Q: The target is phosphoribosyl-ATP pyrophosphatase from Methyloceanibacter, an enzyme of histidine biosynthesis. Its sequence is: MSKNALDRLAATIRERRTEAADKSYTRQLLDDPIKSAKKVGEEGVEVAIAATAQDRNALLQESADLLYHFLVLLESRNIALDEVCEVLEQRMGTSGLARDKGPAG

The binder is a nanobody, starting as: EVQLVESGGGLVQAGGSLRLSCAASGFIVSRHPMGWYRQAPGKQRVVVASITDDDITKYPDSVKGRFTISRDNAKNTVYLQMNSLKPEDTAVYYCAKLESFNGNVLFWGQGTQVTVSS

Structure prediction before any mutation:
């Protein structure tokens, strides 16, 4: 189940917070939120390239890299994946028309 | 399409040096972890060098101090400098694009043969 995999990935990233910085790429990213944020942007570009110029497997692999870096960014800022999921759940329960009526409605 | 094309293999005497090149297309080498692997006859493919997008390198003890991975971002190319070569270094050498989470291989090159004569 895809949520289960993301939850497990988030947990693993949190566990790597205690690994030695010179031996863990995840730890290095966690210690450097600016670099983590830049990596998310870079991986977003790689996903776009894969979607437009590469095959299905390349798109899957780049998408997995993006999700990994995204979860690292969240953890570097002490945001749990569930907090983002709660935002998404609220949006799925609210009509797009309600959002378009947004600040006045 | 992701392509990795190795070159620079050949026959070399023990104690000699060789530099392998891996020309990459379809992605930007400097934004991804990369690796070199080798496969000796009858054996499994094993890592001999890796490099992160931050230029952090790792080597197994069997080649540490003799092999150096590097890259030239302007040429979108990864290198493996192999010094003090031994007959046990004889293998097909493969360039690889890795994923960032665990360093597993996403894409392989076609390989280049290195043969070290005693």
């Amino acid at each position: 189940m895809s949520k289960n995999a993301l939850d497990r990935l988030a947990a693993t990233i949190r566990e790597r917070r205690t690994e030695a910085a010179d031996k863990s790429y995840t730890r290095q990213l966690l210690d450097d939120p600016i670099k983590s944020a830049k990596k998310v942007g870079e991986e977003g570009v790689e996903v776009a390239i894969a979607a437009t110029a590469q095959d299905r497997n390349a798109l899957l692999q780049e998408s997995a890299d993006l999700l990994y870096h995204f979860l690292v960014l969240l953890e570097s800022r002490n945001i749990a994946l569930d907090e983002v999921c709660e935002v998404l759940e609220q949006r799925m329960g609210t009509s797009g028309l309600a959002r378009d009526k947004g600040p006045a409605g | 399409e992701v392509q990795l094309v190795e070159s620079g293999g050949g026959l070399v005497q023990a104690g000699g040096s060789l530099r392998l090149s891996c020309a990459a297309s379809g992605f930007i080498v400097s934004r991804h972890p990369m690796g070199w692997y080798r496969q000796a006859p009858g054996k499994q493919r094993v890592v001999v060098a890796s490099i992160t997008d931050d230029d952090i390198t790792k080597y197994p003890d069997s080649v540490k101090g003799r092999f150096t991975i590097s890259r030239d971002n302007a040429k979108n190319t990864v290198y493996l400098q192999m010094n003090s070569l031994k007959p046990e270094d004889t293998a097909v050498y493969y360039c690889a694009k890795l994923e960032s989470f665990n360093g597993n291989v996403l894409f392989w090159g076609q390989g280049t043969q290195v043969t070290v004569s005693s």

Where does it sit on the target?

A: On a mostly helical surface that mixes acidic and basic side chains with tyrosines and aliphatic residues. Every structure and change in binding here is a computed prediction, not a measurement. Numbering runs sequentially along each chain and follows no antibody scheme.

Q: What does p.Phe101Glu do in the binder's CDR3?

A: Predicted affinity falls sharply. Binder Phe101 rests against target Leu9, Thr12, Arg16 and Tyr68, and its backbone hydrogen-bonds to that arginine. With glutamate, no reliable binding arrangement emerges. This partly hydrophobic patch probably resists burying a negative charge, even with an arginine nearby.

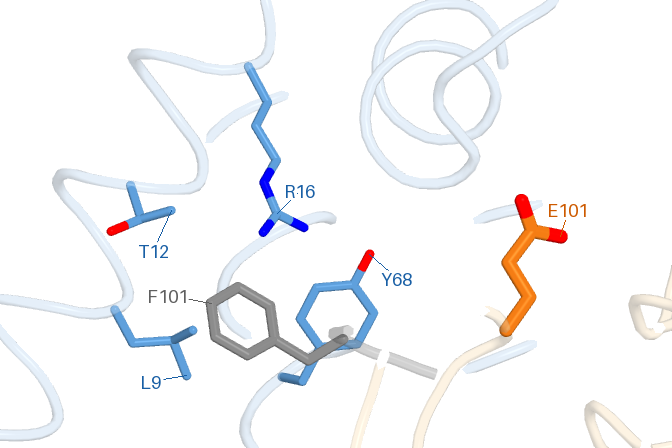
The p.Phe101Glu design is laid onto the earlier pose, with the old side chain gray, the new one orange, and target Leu9, Thr12, Arg16 and Tyr68 blue. Dashes in these pictures mark polar contacts in a single prediction; the text goes by what most predictions agree on, which may be fewer bonds.

Q: And p.Ser100Pro, next door?

A: It scores far below the start. Binder Ser100 lies against target Tyr25 and Tyr68, whereas the proline design cannot be placed with confidence. Proline restricts the backbone, which this version of the loop may accommodate poorly.

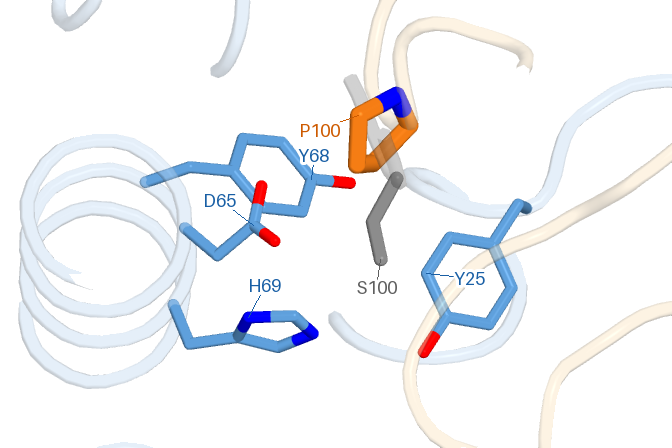
The p.Ser100Pro mutation is shown with target Tyr25, Asp65, Tyr68 and His69.

Q: What about p.Gly26Ser in CDR1?

A: Predicted affinity is essentially unchanged, so the start remains the current lead. Either residue hydrogen-bonds to target Gln54 through its backbone, which needs no particular side chain. Binder Glu1 also comes near the similarly charged target Asp55.

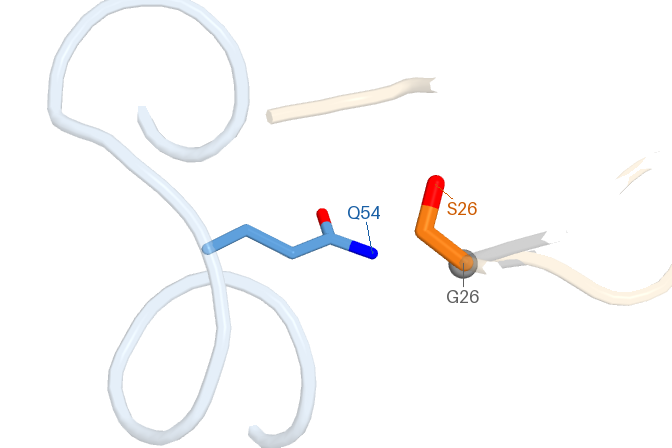
The p.Gly26Ser mutation appears beside target Gln54.

Q: How does p.Gly103Phe fare in CDR3?

A: Predicted affinity rises, and this becomes the current lead. The glycine has no lasting target contact, while phenylalanine settles against target Tyr25, plausibly burying aromatic surface. Binder Asp53 also gains a hydrogen bond to that tyrosine and a salt bridge to target Lys35, and binder Ser100 gains a hydrogen bond to target His69.

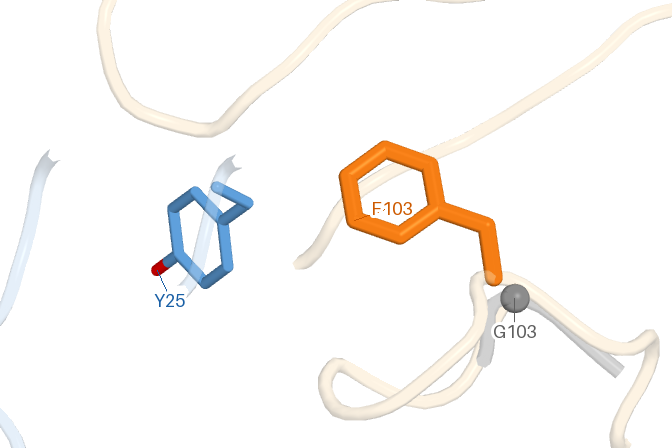
The p.Gly103Phe mutation is drawn with target Tyr25.

Q: With Phe103 kept, what does p.Asp53Ile do in CDR2?

A: It scores below the current lead. The aspartate touches and hydrogen-bonds to target Tyr25 and forms salt bridges with target Lys35 and Lys39. Isoleucine merely leans on the latter lysine, and binder Ser100 loses its contacts with target Tyr25 and His69. New packing elsewhere apparently cannot replace this polar network.

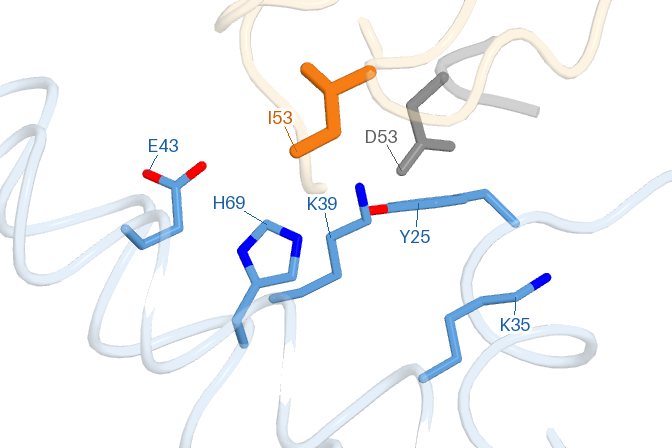
The p.Asp53Ile mutation is shown with target residues including Tyr25, Lys35 and Lys39.

Q: And p.Asn102Asp in CDR3?

A: Predicted affinity falls. The asparagine's hydrogen bond to target Arg16 becomes a salt bridge, which looks favorable, so the contacts alone do not explain the loss. Removing water from the charged group may cost more than the pairing returns.

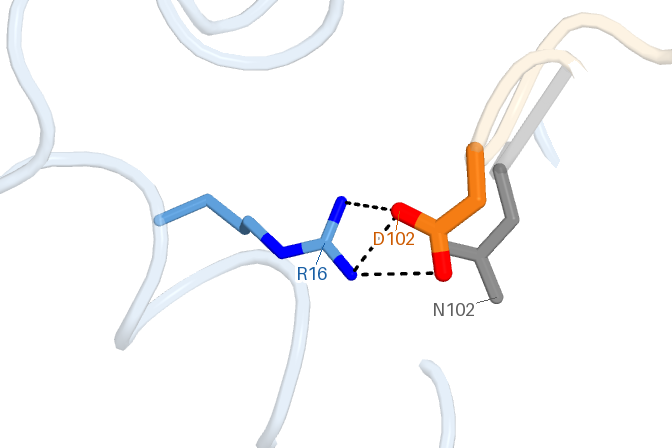
The p.Asn102Asp mutation appears beside target Arg16.

Q: What about p.Leu106Val, further along that loop?

A: It scores above the current lead and replaces it. Both side chains lie against target Gln61. Elsewhere, backbone hydrogen bonding to target Gln54 passes from binder Gly26 to binder Glu1 and Val2, and binder Arg31 gains packing against target Glu46. The shorter side chain may let the nanobody settle differently.

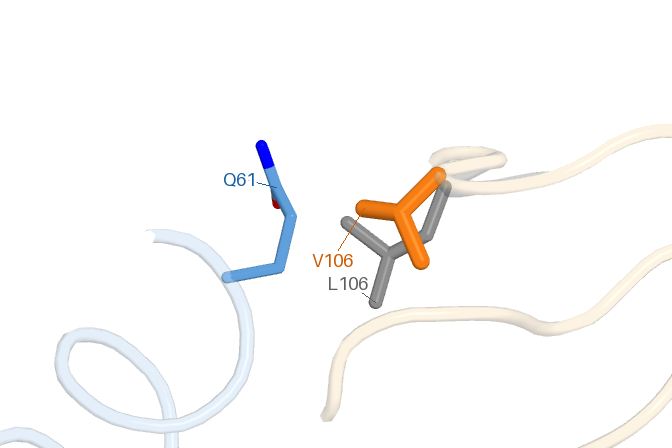
The p.Leu106Val mutation is drawn with target Gln61.

Q: How does p.Ser100Pro behave in a binder carrying Phe103 and Val106?

A: Predicted affinity holds about level, and serine stays. By now serine hydrogen-bonds to target Asp65 and His69 as well as touching target Tyr25 and Tyr68. Proline packs against these residues without the hydrogen bonds, and binder Glu99 is no longer close to the negative target Asp65. These effects may cancel, and the contrast with the start suggests that tolerance for proline depends on the surrounding loop.

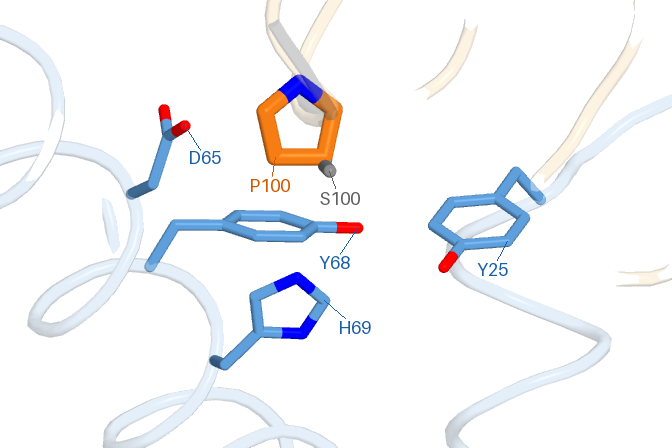
The p.Ser100Pro mutation is shown among target Tyr25, Asp65, Tyr68 and His69.

Q: What follows from p.Lys97Ser, at the base of CDR3?

A: Predicted affinity falls. Lysine forms a salt bridge with target Glu62, while serine makes no persistent contact. Binder His32 switches its hydrogen bond from target Glu46 to Glu62, but that seems a poor substitute for the charge pair.

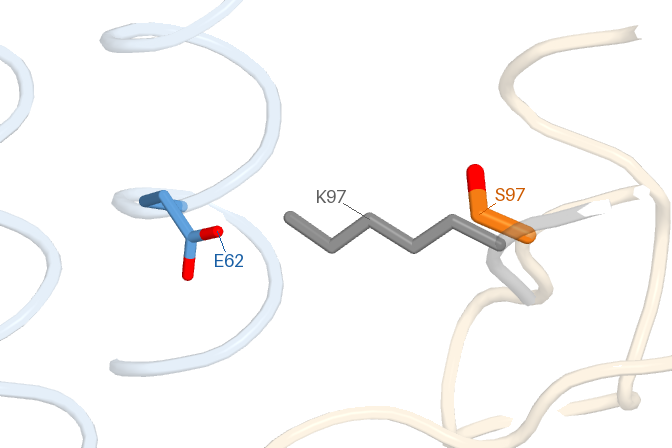
The p.Lys97Ser mutation appears beside target Glu62.

Q: And p.Ile28Val in CDR1?

A: It scores about level with the current lead and is not kept. Isoleucine only grazes target Glu46, and valine sits against it more fully. The difference between these similar branched side chains appears to matter little.

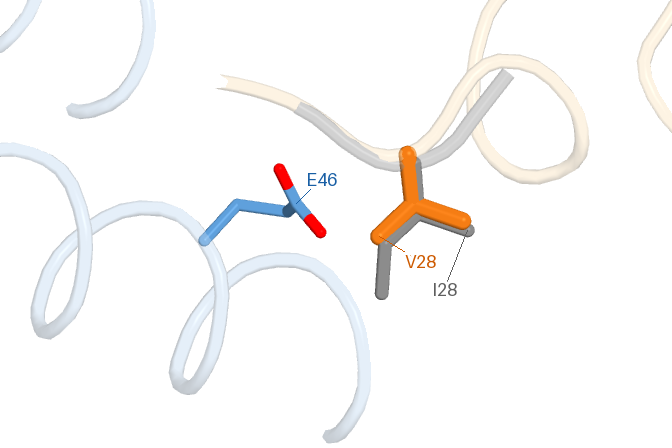
The p.Ile28Val mutation is drawn with target Glu46.

Q: What does p.Asn102Asp do now that the binder has Val106?

A: Again it scores below the current lead. A salt bridge to target Arg16 once more replaces the hydrogen bond. The neutral amide is favored in both backgrounds, so opposite charges alone do not guarantee a predicted gain.

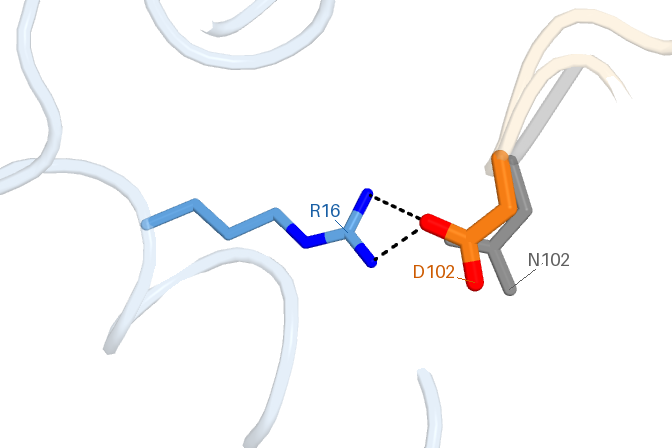
The p.Asn102Asp mutation is shown next to target Arg16.

Q: How about p.Ile28Tyr + p.Phe101Asp?

A: Predicted affinity falls steeply, and no dependable pose is found. The pair puts a large ring where isoleucine brushes target Glu46, and a charge where phenylalanine covers target Leu9, Thr12, Arg16 and Tyr68. The earlier glutamate result makes the aspartate a suspect, but neither mutation is isolated here.

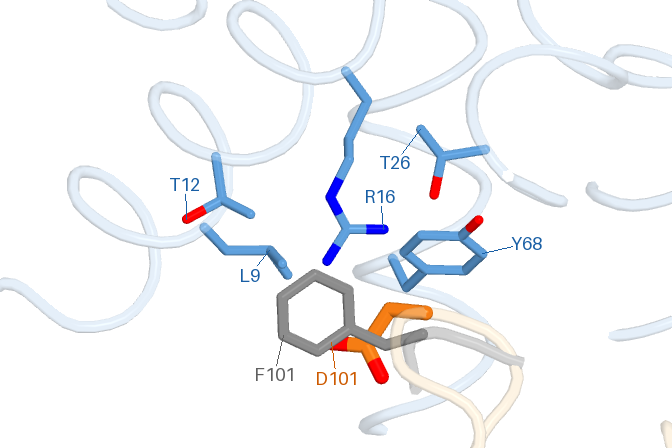
The p.Phe101Asp mutation is shown with target Leu9, Thr12, Arg16, Thr26 and Tyr68.

Q: What happens with p.Ser100Lys?

A: The design scores far below the current lead. Serine fits against target Tyr25 and Tyr68 while hydrogen-bonding to target Asp65 and His69, and the lysine design has no trustworthy placement. The space is probably too tight for a long, charged side chain, despite the acid nearby.

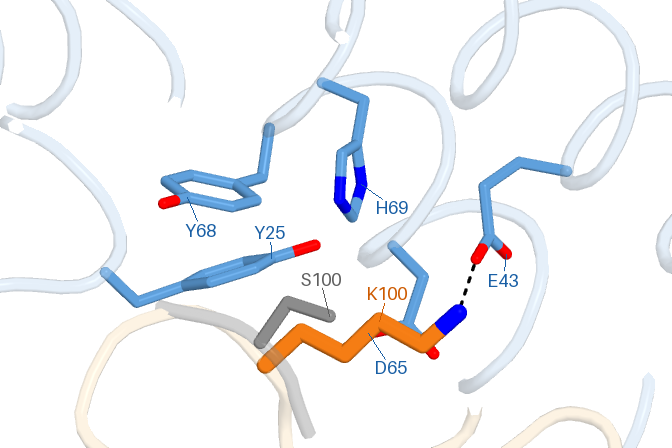
The p.Ser100Lys mutation appears among target Tyr25, Glu43, Asp65, Tyr68 and His69.

Q: And p.Pro33Ile + p.Phe101Leu, in CDR1 and CDR3?

A: Predicted affinity rises, and both mutations enter the current lead. Proline has no stable target contact, but isoleucine reaches target Tyr25, as binder Thr52 now does too. Leucine keeps phenylalanine's packing with target Leu9, Arg16 and Tyr68 and its backbone hydrogen bond, giving up target Thr12. Binder His32 moves its hydrogen bond from target Glu46 to Glu62. Fuller enclosure of target Tyr25 may help, though the credit belongs to the pair.

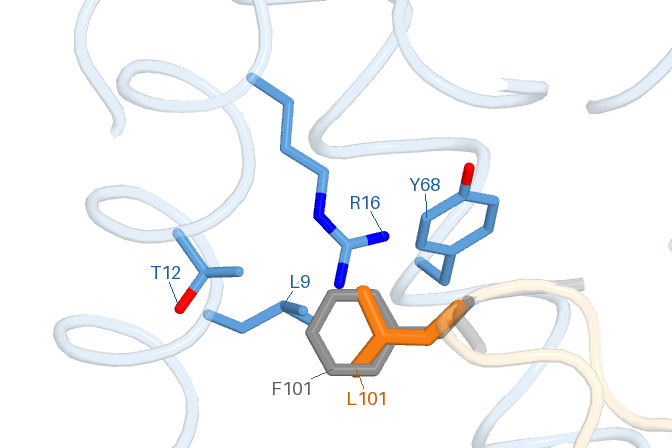
The p.Phe101Leu mutation is drawn with target Leu9, Thr12, Arg16 and Tyr68.

Q: From there, what does p.Glu99Tyr do in CDR3?

A: It brings a large fall in predicted affinity, with no convincing pose. The glutamate sits near target Asp65, so removing the like charge might seem helpful, and the contacts do not account for the result. Tyrosine may be too bulky, or glutamate may support the loop's shape.

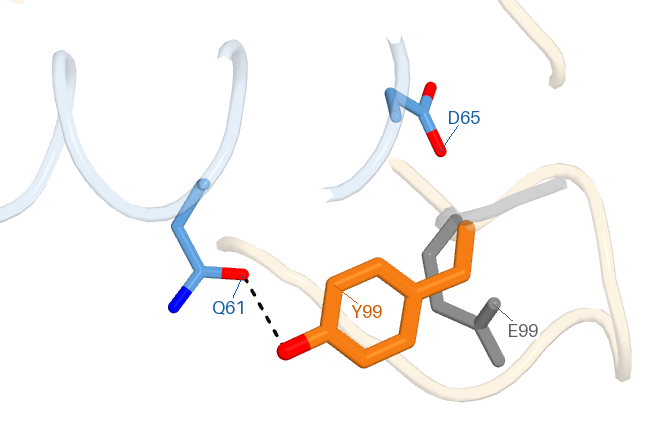
The p.Glu99Tyr mutation appears beside target Gln61 and Asp65.

Q: What about p.Ser100Pro with binder Ile33 and Leu101 present?

A: It scores about the same as the current lead, which keeps serine. Proline gives up the hydrogen bonds to target Asp65 and His69 but nestles against target Tyr25, Asp65 and Tyr68. In this background, compact packing again seems to compensate.

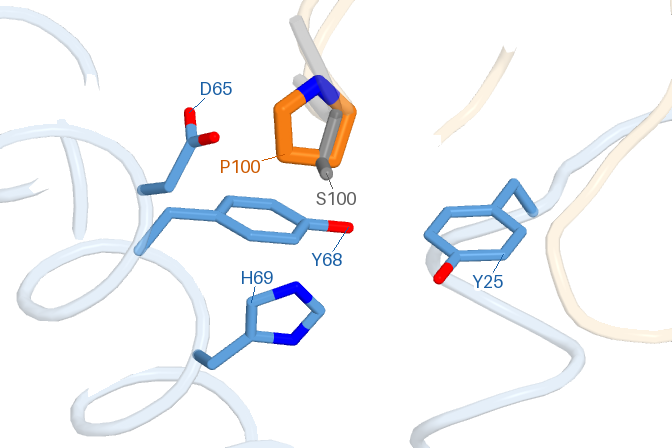
The p.Ser100Pro mutation is drawn with target Tyr25, Asp65, Tyr68 and His69.

Q: And p.His32Tyr + p.Ser100Pro?

A: Predicted affinity falls. In CDR1, tyrosine keeps histidine's hydrogen bond to target Glu62 but loses its packing against target Glu46 and Glu62. Binder Ile28 and Arg31 also lose packing with target Glu46, and the proline touches only target Tyr25 and Tyr68. Since proline alone is neutral here, the tyrosine is the likely cause, by itself or in combination.

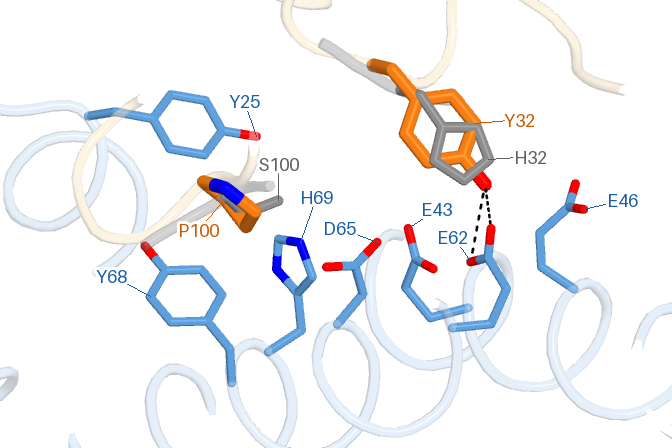
The p.His32Tyr + p.Ser100Pro pair is shown with target residues including Tyr25, Glu46, Glu62 and Tyr68.

Q: How does p.Lys58His + p.Phe103Tyr fare?

A: It scores below the current lead. In CDR2, lysine skims target Asp22 and Lys23, and histidine makes no consistent contact. Binder Tyr103 keeps the ring contact with target Tyr25 and adds a hydrogen bond to its backbone. However, binder Ile28 and His32 lose hydrogen bonds to target Glu46 and Glu62, respectively. That loosening may outweigh the gain, but it cannot be assigned to either mutation.

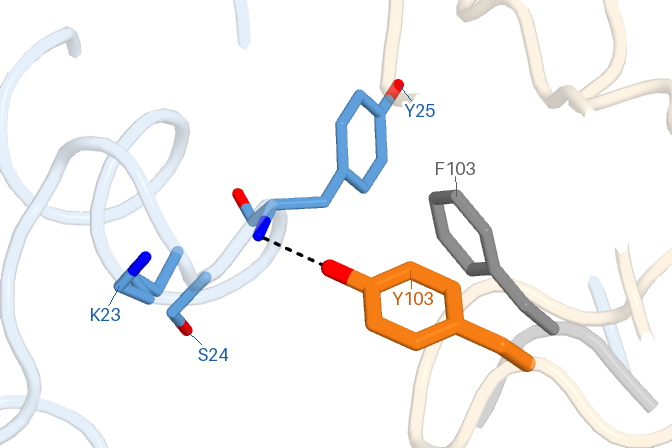
The p.Phe103Tyr mutation appears with target Lys23, Ser24 and Tyr25.

Q: What does p.Asp53Gly do?

A: Predicted affinity falls. Glycine loses the aspartate's hydrogen bond to target Tyr25, its salt bridge to target Lys39 and its packing against both. It also removes a like charge near target Glu42, apparently too small a relief. As with isoleucine, the result suggests that the aspartate's polar contacts matter.

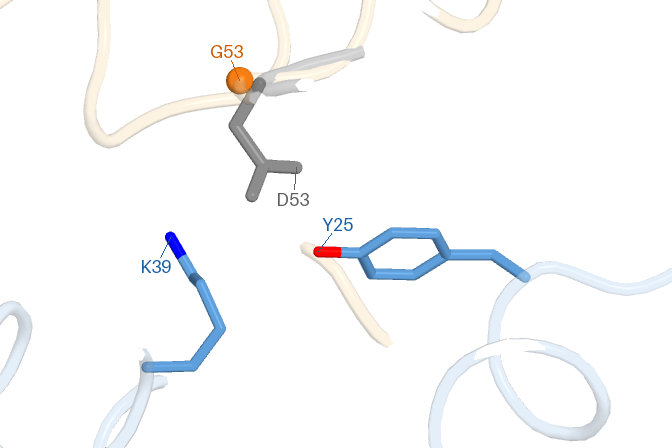
The p.Asp53Gly mutation is drawn with target Tyr25 and Lys39.

Q: Which design comes out best overall?

A: The one carrying p.Pro33Ile + p.Phe101Leu + p.Gly103Phe + p.Leu106Val. It scores far above the start, and its interface is predicted with confidence. Its sequence is: EVQLVESGGGLVQAGGSLRLSCAASGFIVSRHIMGWYRQAPGKQRVVVASITDDDITKYPDSVKGRFTISRDNAKNTVYLQMNSLKPEDTAVYYCAKLESLNFNVVFWGQGTQVTVSS

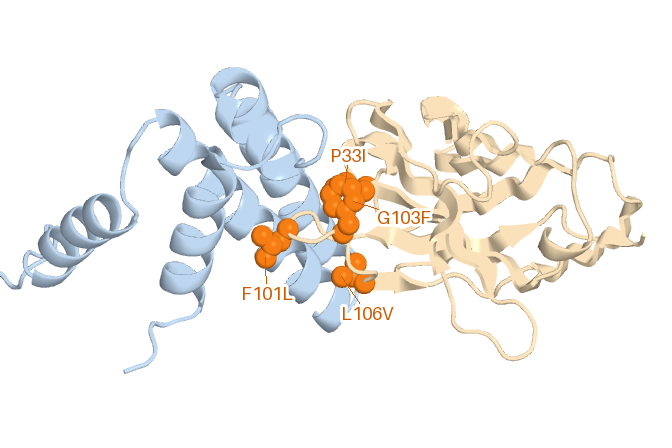
The whole final complex is shown with the target pale blue, the binder pale orange, and side chains that differ from the start as orange spheres.

Q: So what does this target want from a binder?

A: The predictions favor hydrophobic packing bordered by specific polar contacts. Binder Phe103 and Ile33 gather around target Tyr25, although the isoleucine is assessed only together with binder Leu101. Binder position 101 suits leucine or phenylalanine against target Leu9, Arg16 and Tyr68. Position 100 suits a compact residue, with serine the safer choice and proline tolerated only in some backgrounds. At position 106, valine is favored over leucine beside target Gln61.

Among the polar contacts, the predictions favor keeping binder Asp53 against target Tyr25 and Lys39, binder Lys97 paired with target Glu62, and the neutral binder Asn102 at target Arg16. Binder His32, between target Glu46 and Glu62, probably belongs with them.

They argue against acids at binder positions 101 and 102, lysine at 100, tyrosine at 99, and removing the charges at 53 or 97. An added salt bridge or a removed repulsion is not enough in itself, since the side chain apparently must also fit the space and the loop around it.